One tyrosine on a strand of the target, a lipocalin-like protein from Hymenobacter, met two helices of the starting 64-residue minibinder at once. All structures and effects described here came from a prediction model, and real binding may differ.

The target sequence: MKRLPIAILALACAFTGCKKEEEAAPSKTSLLTARNWRLIADVSSITSGGKTTSYDEFADYDECEKDNFTKFSSDKKVTVDEGKLKCDPNGDQQSSGTWDFNSDQTKLLLDSPDLGGVVIPFELVELGANTMKLRITQTLGADSYSEIYTFSAL

The starting binder: MSEKRTERLERKAKRILSFLENAAEKNGDDDDELLEELIKIFFFLLFASSFFGFHFSSFSFEKQ

Co-folded model of the target and the binder:
Amino acid sequence: MKRLPIAILALACAFTGCKKEEEAAPSKTSLLTARNWRLIADVSSITSGGKTTSYDEFADYDECEKDNFTKFSSDKKVTVDEGKLKCDPNGDQQSSGTWDFNSDQTKLLLDSPDLGGVVIPFELVELGANTMKLRITQTLGADSYSEIYTFSAL
Amino acid sequence: MSEKRTERLERKAKRILSFLENAAEKNGDDDDELLEELIKIFFFLLFASSFFGFHFSSFSFEKQ
């Protein structure tokens, strides 16, 4: 019985799914909270009559909006920081809200008192060490509006 | 508050409204409860659009 199955038991890894010490699948919470995130793309799409038309929303952003960054904390706080270029020199440097995952971790639920306390469920399309993609979708009949926000880790 | 940021959000709001109006027309004239739902969808999409690029409590909808 030699290989004490790695008494390491690296409990920090959900070791039931890990075969080695340096698993490449950290938890979604760890990925979300490990880095600050900067928005690098924002594409909206409308599907109607089987045809999809897209718009590059990020190209329409002001430069002062492109330097913002978002931080998710393990205590469920989320902040959006204005970065080096503030759009409103009299505004706050940060705004804050709360985040959580839904029960199956397919959505990131964001809430901000600054936006009236509305909980916004973003689909978690991608969350890795360096990239996060969030989608919001609204369907009305056979037509749909969707928007994908792409973030890069800082 | 940057005037360019406000103008951007207004342009986006117009695109969202255009989507909602066109979709409502395709669903016929069932506009009674549909109007209330369209208003909710409009603000939901606008709030989502504001979360990462714009932070202001004064943009919440207390009629200030």
């Amino acid at each position: 019985m030699k290989r004490l199955p790695i008494a390491i038991l690296a409990l920090a890894c959900a070791f039931t799914g890990c075969k080695k010490e340096e698993e490449a699948a950290p938890s979604k919470t760890s990925l979300l909270t490990a880095r600050n995130w900067r928005l690098i793309a924002d594409v909206s799409s409308i599907t109607s009559g089987g045809k999809t038309t897209s718009y590059d929303e990020f190209a329409d952003y002001d430069e002062c909006e492109k330097d913002n960054f978002t931080k998710f904390s393990s205590d469920k706080k989320v902040t959006v920081d204005e970065g080096k270029l503030k759009c409103d020199p009299n505004g706050d440097q940060q705004s804050s809200g709360t985040w959580d995952f839904n029960s199956d971790q397919t959505k990131l639920l964001l809430d901000s008192p600054d936006l009236g306390g509305v909980v916004i469920p973003f689909e978690l399309v991608e969350l890795g060490a360096n990239t996060m993609k969030l989608r919001i979708t609204q369907t009305l009949g056979a037509d749909s509006y969707s928007e994908i926000y792409t973030f890069s880790a800082l | 508050m940057s005037e360019k940021r406000t103008e951007r959000l207004e342009r986006k709001a117009k695109r969202i409204l255009s989507f909602l109006e066109n979709a409502a027309e395709k669903n016929g004239d069932d506009d009674d409860e549909l109007l209330e739902e369209l208003i909710k969808i409009f603000f939901f999409l606008l709030f989502a659009s504001s979360f990462f690029g714009f932070h202001f409590s004064s943009f919440s909808f207390e009629k200030q």

That tyrosine was the target's Tyr145, touched by Ile16 and Phe19 of the binder's first helix and Leu45 of its second. The first helix also offered arginines and lysines to acidic target residues, including Glu57, Asp60, Glu65 and Glu147. The second laid hydrophobic side chains against the target's Leu110, Ile120, Phe122 and Ile136. Each mutant of the binder was built on the running best and compared with it.

The first mutant changed glycine 53 to threonine, at the end of the second helix, and was predicted to stabilize the complex. Glycine had only grazed the target's Glu65 and Asn68, whereas threonine packed against its Tyr61. The binder's Phe51 also gained contact with the target's Val80. A small side chain probably filled space that glycine had left empty. This mutant became the running best.

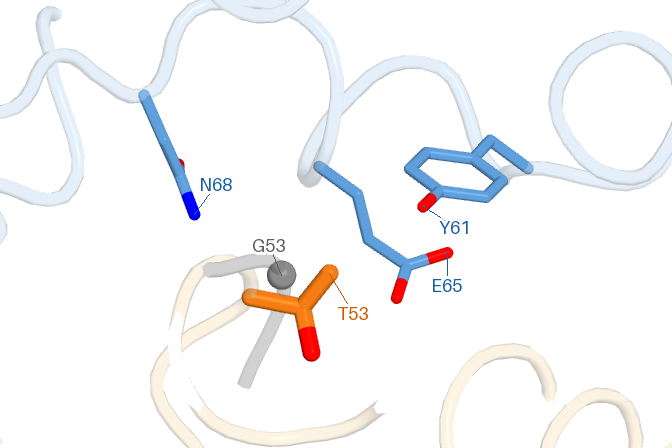
Glycine 53 to threonine beside Tyr61, Glu65 and Asn68, with the old residue in gray, the new one in orange and target residues in blue. Here and below, any dashes link polar atoms that lie close in one sampled model; the text goes by what most predictions agree on, which may be fewer bonds.

Changing phenylalanine 54 to arginine, in the adjoining loop, was predicted to be helpful. Phenylalanine had found no stable partner. Arginine lay against the target's Val80, formed a salt bridge with Glu82, and hydrogen-bonded to Ser95 and the backbone of Asp92, Gln93 and Gln94. Its long reach and multiple hydrogen-bond donors appeared to suit this polar, acidic patch. Elsewhere in the binder, Arg5 gave up its own bridge to the target's Glu82, and Ser2 gained a hydrogen bond to the target's Asp62. Arg54 was carried forward.

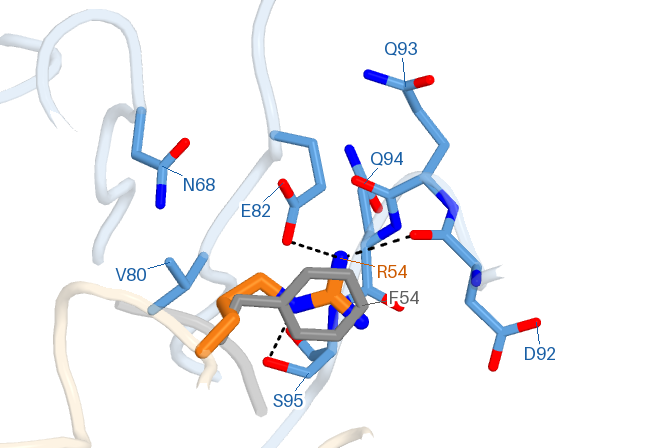
Phenylalanine 54 to arginine among the target's Val80, Glu82 and Asp92 to Ser95.

In the first helix, arginine 11 to lysine was predicted to be harmless but no improvement. Lysine preserved the salt bridge to the target's Asp60 and added a hydrogen bond to its Tyr55. Either positive side chain seemed adequate, and the running best kept arginine.

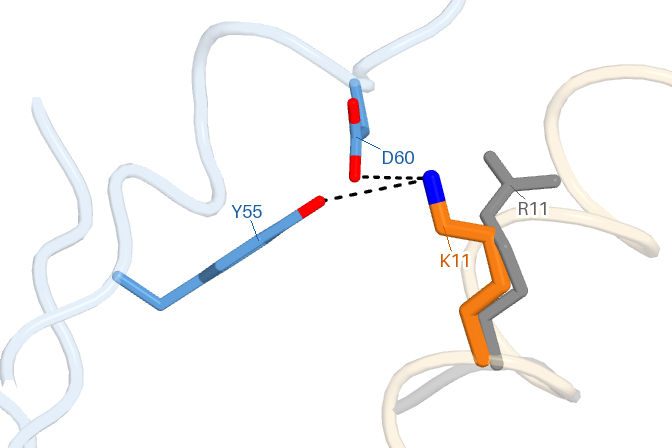
Arginine 11 to lysine near the target's Tyr55 and Asp60.

The next mutant combined lysine 26 to arginine, glutamate 37 to lysine and phenylalanine 44 to leucine, which together were predicted to stabilize the complex. In the first helix, Arg26 retained the hydrogen bond to the target's Ser48 and the salt bridge to Asp143, and also touched Gly49. In the second, Lys37 rested on the target's Leu140, where glutamate had made no lasting contact, while Leu44 covered the same Ile120, Pro121 and Ile136 as phenylalanine.

The binder's Asn27 and Ile41 also engaged the target's Leu140, and Leu45 reached the target's Ile136, although Ala48 lost contact with its Ile120. Closer packing around Leu140 may explain the gain, but no single substitution could be credited. All three entered the running best.

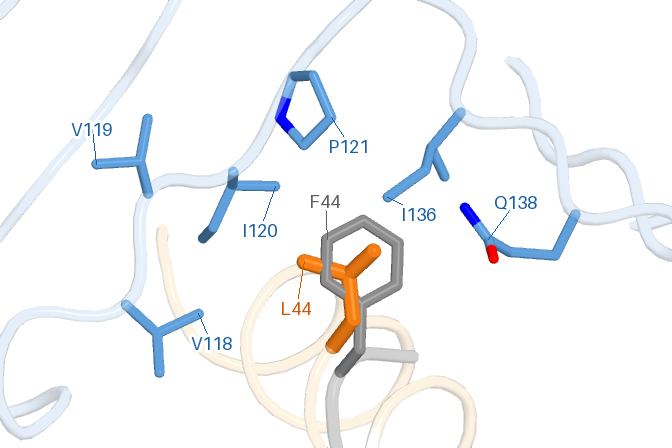
Phenylalanine 44 to leucine against the target's Ile120, Pro121 and Ile136.

Lysine 4 to arginine, arginine 5 to valine and asparagine 27 to threonine, all in the first helix, left predicted stability about the same. Arg4 turned a simple contact with the target's Asp62 into a salt bridge. Val5 touched the target's Asp62 and Glu65 but no longer Cys87, and Thr27 lost asparagine's hydrogen bond to the backbone of the target's Leu140. Gains and losses may have cancelled, and none of these substitutions was kept.

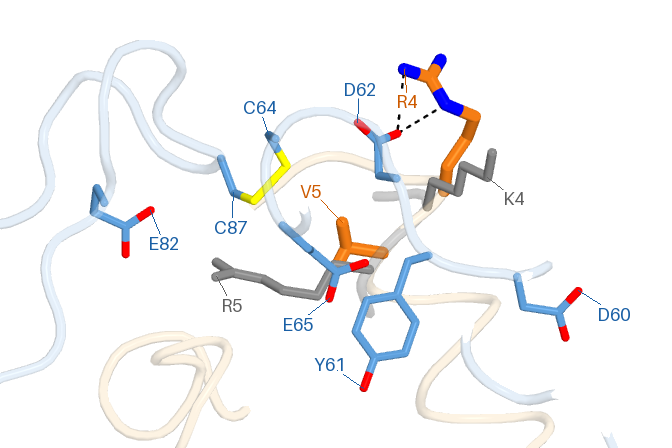
Lysine 4 to arginine and arginine 5 to valine near the target's Asp62, Glu65 and Cys87.

Alanine 13 to serine was predicted to be harmless. Neither residue made steady contact with the target from this point on the first helix, so the added hydroxyl had no evident role in binding. Alanine stayed.

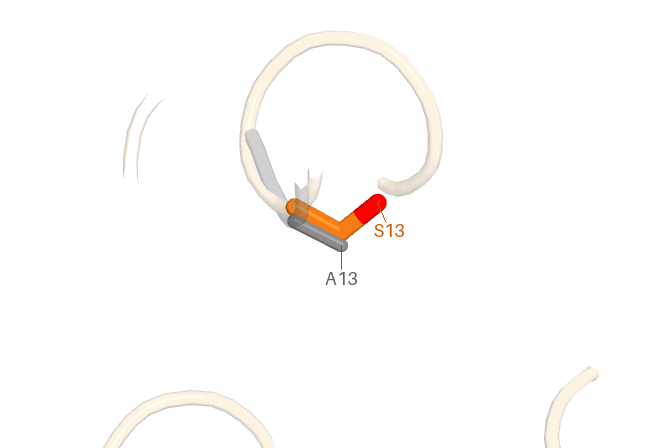
Alanine 13 to serine, with no target residue close enough to draw.

For phenylalanine 47 to leucine, in the second helix, the prediction was essentially unchanged. Both side chains packed against the target's Leu115 and Val118, suggesting that this hydrophobic surface did not require an aromatic ring. The running best retained phenylalanine.

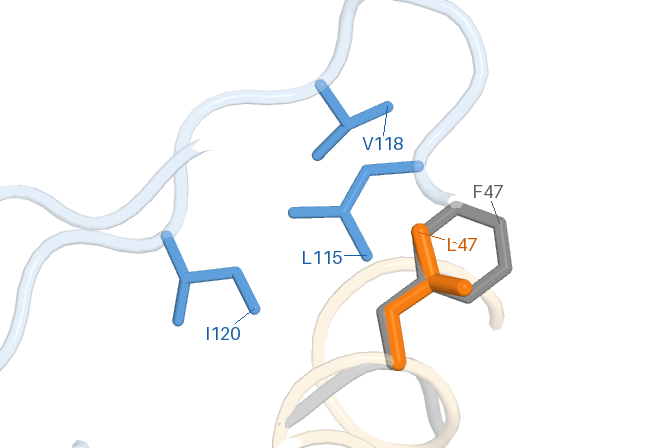
Phenylalanine 47 to leucine beside the target's Leu115, Val118 and Ile120.

A mutant carrying arginine 5 to aspartate, phenylalanine 19 to asparagine and arginine 26 to lysine was predicted to destabilize the complex severely. Asp5 placed a negative charge near the target's Glu65. Phe19 had spanned the target's Ile46, Asp143, Ser144 and Tyr145, but the smaller, polar asparagine touched only Ile46. Lys26 held no steady contact, even though lysine had bridged to the target's Asp143 in the starting design.

The first helix therefore seemed to have shifted. The binder's Ala23 left the target's Leu140 and Asp143, Ser2 lost a backbone hydrogen bond to the target's Cys87, and Asp29 came near the like-charged Asp143 of the target. New hydrogen bonds from the binder's Asn27 and Lys37 did not compensate. Repulsion and lost packing were both plausible causes, and the mutant was discarded.

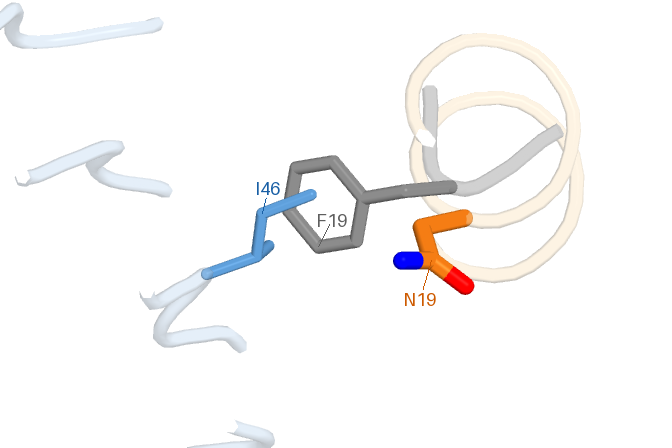
Phenylalanine 19 to asparagine near the target's Ile46, with the old binder laid onto the new pose.

Arginine 8 to lysine, lysine 37 to glutamine and leucine 44 to phenylalanine were jointly predicted to be harmful. In the first helix, Lys8 kept arginine's contacts, including the salt bridge to the target's Glu65. Gln37 only brushed the target's Leu140, while Phe44 kept leucine's partners and added the target's Gln138. The binder's Ala48 regained the target's Ile120, but Phe51 lost it, and the bond from Ser2 to the target's Cys87 disappeared. Looser packing on Leu140 or a nudge from the larger ring may have contributed. The running best stood.

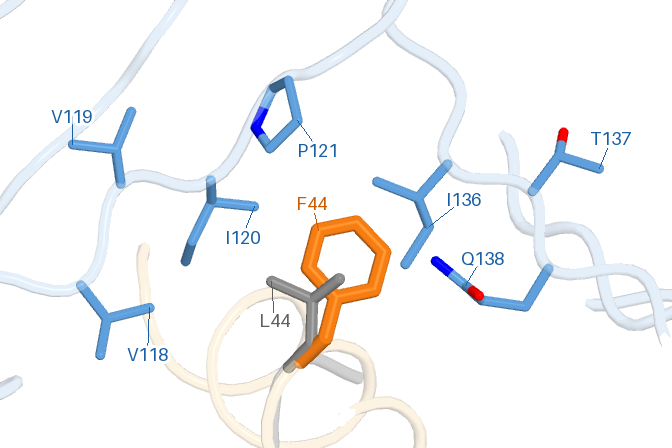
Leucine 44 to phenylalanine near the target's Ile120, Pro121, Ile136 and Gln138.

On its own, arginine 5 to glutamine was predicted to be harmless. Glutamine still lay against the target's Glu65 and Cys87, and hydrogen-bonded to Glu65. As the valine mutant had hinted, a positive charge seemed dispensable here. With nothing gained, arginine remained.

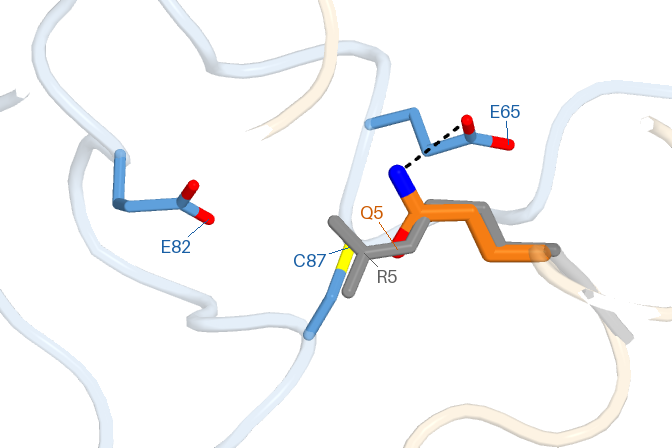
Arginine 5 to glutamine near the target's Glu65, Glu82 and Cys87.

Alanine 23 to isoleucine, in the first helix, neither stabilized nor destabilized the predicted complex. Isoleucine touched the target's Leu140 and Asp143, as alanine had, but the binder's Arg26 and Asn27 lost their hydrogen bonds to the target's Ser48 and Leu140. Any benefit from extra bulk may have been spent displacing these neighbors, and it was not adopted.

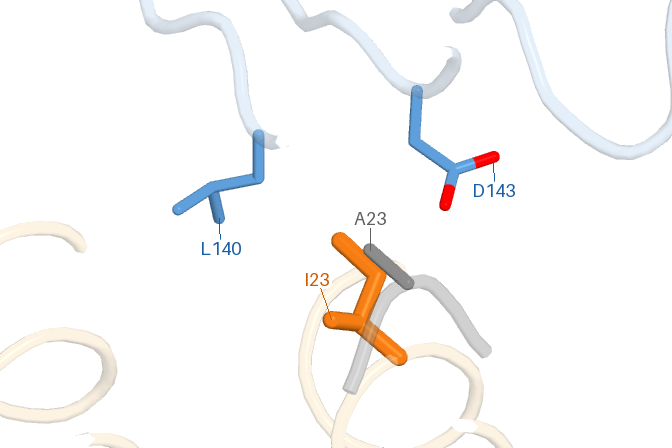
Alanine 23 to isoleucine against the target's Leu140 and Asp143.

Phenylalanine 47 to tyrosine was also predicted to be harmless. Tyrosine maintained contact with the target's Leu115 and Val118 and extended to Ile120. Covering that surface apparently mattered more than which large side chain did so, and phenylalanine stayed.

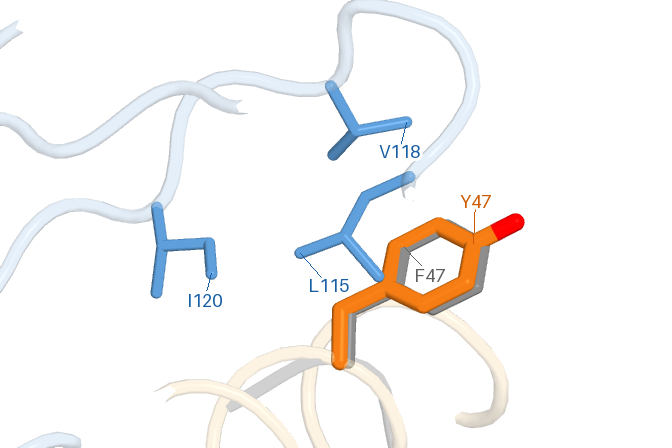
Phenylalanine 47 to tyrosine beside the target's Leu115, Val118 and Ile120.

Enlarging phenylalanine 19 to tryptophan made little predicted difference. Tryptophan kept all of phenylalanine's partners, reached the target's Gln138, and hydrogen-bonded to the backbone of its Thr47 and Ser144. The site accommodated a larger ring, but the contacts did not explain why this brought no gain. The substitution was set aside.

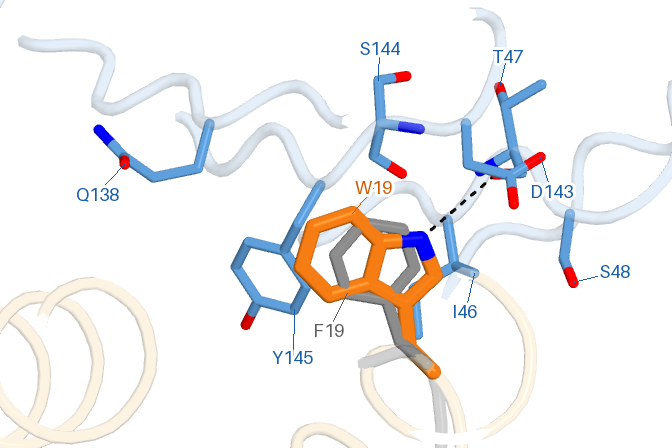
Phenylalanine 19 to tryptophan among the target's Ile46, Thr47, Gln138 and Asp143 to Tyr145.

In the second helix, leucine 38 to serine was predicted to be harmless. Both residues only skimmed the target's Leu140, so there was probably little packing to lose. A backbone hydrogen bond from the binder's Ala48 to the target's Tyr149 vanished without evident cost. Leucine was retained.

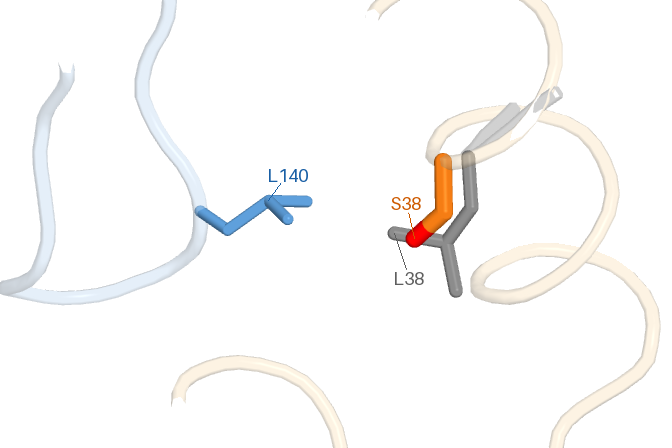
Leucine 38 to serine near the target's Leu140.

Shortening the binder's glutamate 62 to aspartate, in its third helix, was predicted to be neutral. The charge was conserved and neither side chain engaged the target steadily. The running best did not change.

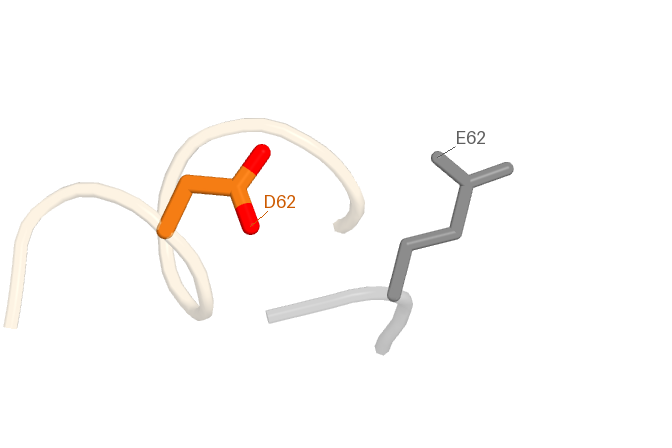
Glutamate 62 to aspartate, with the old binder laid onto the new pose and no target residue near enough to show.

Phenylalanine 51 to tyrosine, in the second helix, left the predicted stability much as it was. The ring still sat among the target's Val80, Leu110, Leu115 and Ile120, and tyrosine added a hydrogen bond to the backbone of Asp111. That bond may only have repaid the cost of taking a hydroxyl out of water. Phenylalanine was kept.

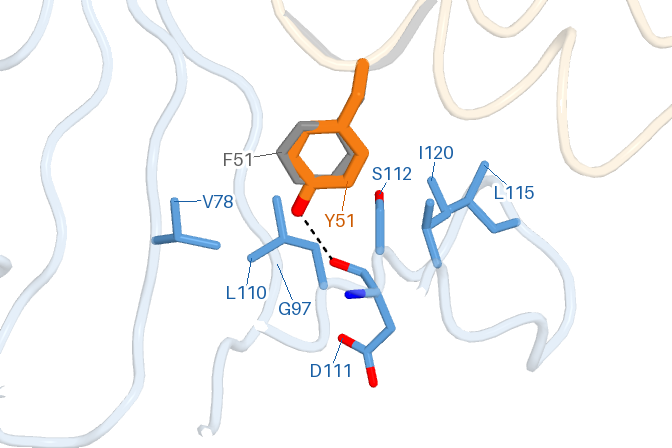
Phenylalanine 51 to tyrosine near the target's Leu110, Asp111, Leu115 and Ile120.

Combining lysine 12 to arginine, leucine 44 to phenylalanine and serine 49 to glycine was predicted to destabilize the complex. In the first helix, Arg12 preserved the salt bridge to the target's Glu147. Phe44 traded the target's Ile136 for Gln138, and Gly49, like serine, scarcely met the target. The binder's Ala48 lost its bond to the target's Tyr149, and Phe51 again lost the target's Ile120.

Both mutants that restored Phe44 had now fared worse, which cast suspicion on the ring without isolating it. Glycine could also have loosened the second helix. None of these substitutions was carried forward.

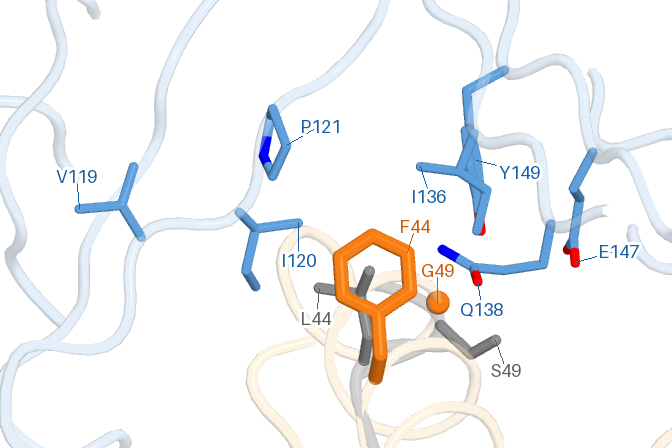
Leucine 44 to phenylalanine and serine 49 to glycine, with the target's Ile120, Ile136, Gln138 and Tyr149.

The binder's serine 57 to glutamate, in the third helix, was predicted to be harmless. Serine had been marginally in touch with the target's Asp114, and glutamate made no steady contact, perhaps staying clear of the like charge. Serine remained.

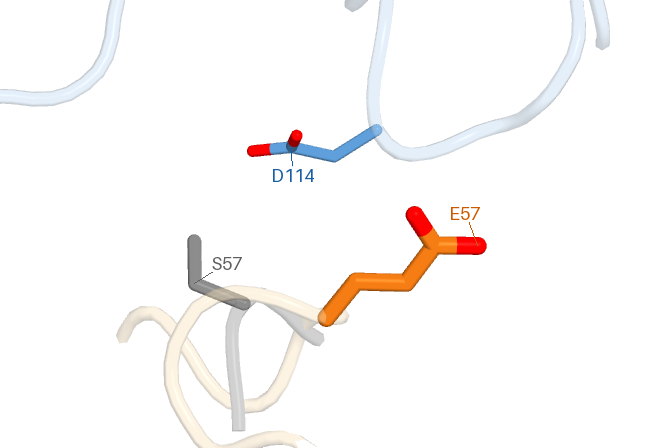
Serine 57 to glutamate near the target's Asp114.

Serine 49 to proline was predicted to be harmful. Proline packed against the target's Tyr149, which serine had only grazed, and the binder's Phe51 picked up the target's Ser112. However, the binder's Leu44, Leu45 and Ser2 lost their respective contacts with the target's Pro121, Ile136 and Cys87. Proline cannot donate a backbone hydrogen bond, so it probably distorted the second helix. The mutant was dropped.

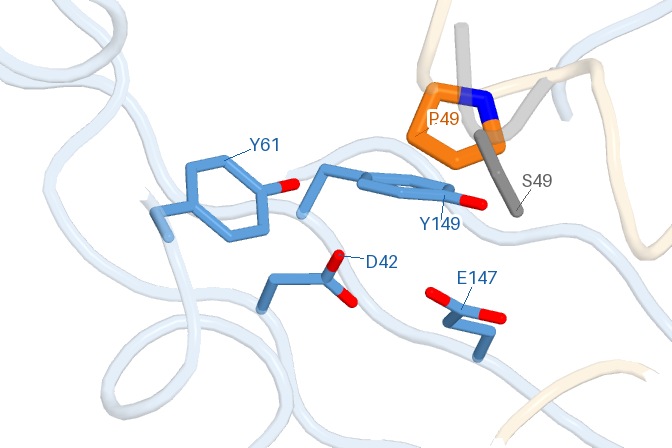
Serine 49 to proline near the target's Glu147 and Tyr149.

The best design overall was therefore the fourth mutant, carrying Arg26, Lys37, Leu44, Thr53 and Arg54. It was predicted to be far better than the starting binder, with a confidently modelled interface.

Its sequence: MSEKRTERLERKAKRILSFLENAAERNGDDDDELLEKLIKIFFLLLFASSFFTRHFSSFSFEKQ

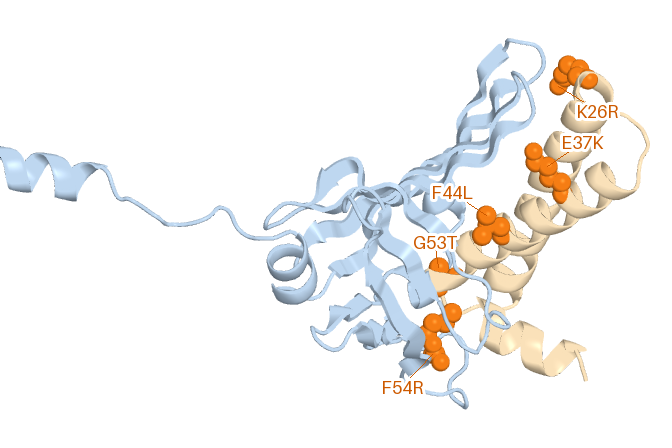
The final complex, with the target in pale blue, the binder in pale orange and side chains that differ from the start as orange spheres.

Against this target, the predictions favored a hydrophobic second helix, with binder positions 41, 44, 45, 47, 48, 51 and 52 covering the surface around the target's Leu110, Leu115, Ile120, Phe122 and Ile136. Leucine was the safer choice at 44, while 47 accepted leucine or an aromatic ring and 51 accepted phenylalanine or tyrosine. The clearest individual gains came from threonine at 53, against the target's Tyr61, and arginine at 54, reaching its Glu82 and nearby backbone.

Along the first helix, the favored pattern was positive side chains at 8, 12, 15 and 26 facing the target's acidic residues, with a large aromatic at 19 beside its Tyr145. Lysine at 37 and asparagine at 27 accompanied close packing on the target's Leu140. The predictions argued against proline at 49 and, less certainly because they came in combinations, against an acid at 5, a small polar residue at 19, phenylalanine at 44 and glycine at 49. Substitutions at positions with little target contact, or extra bonds from residues already well seated, brought no predicted benefit.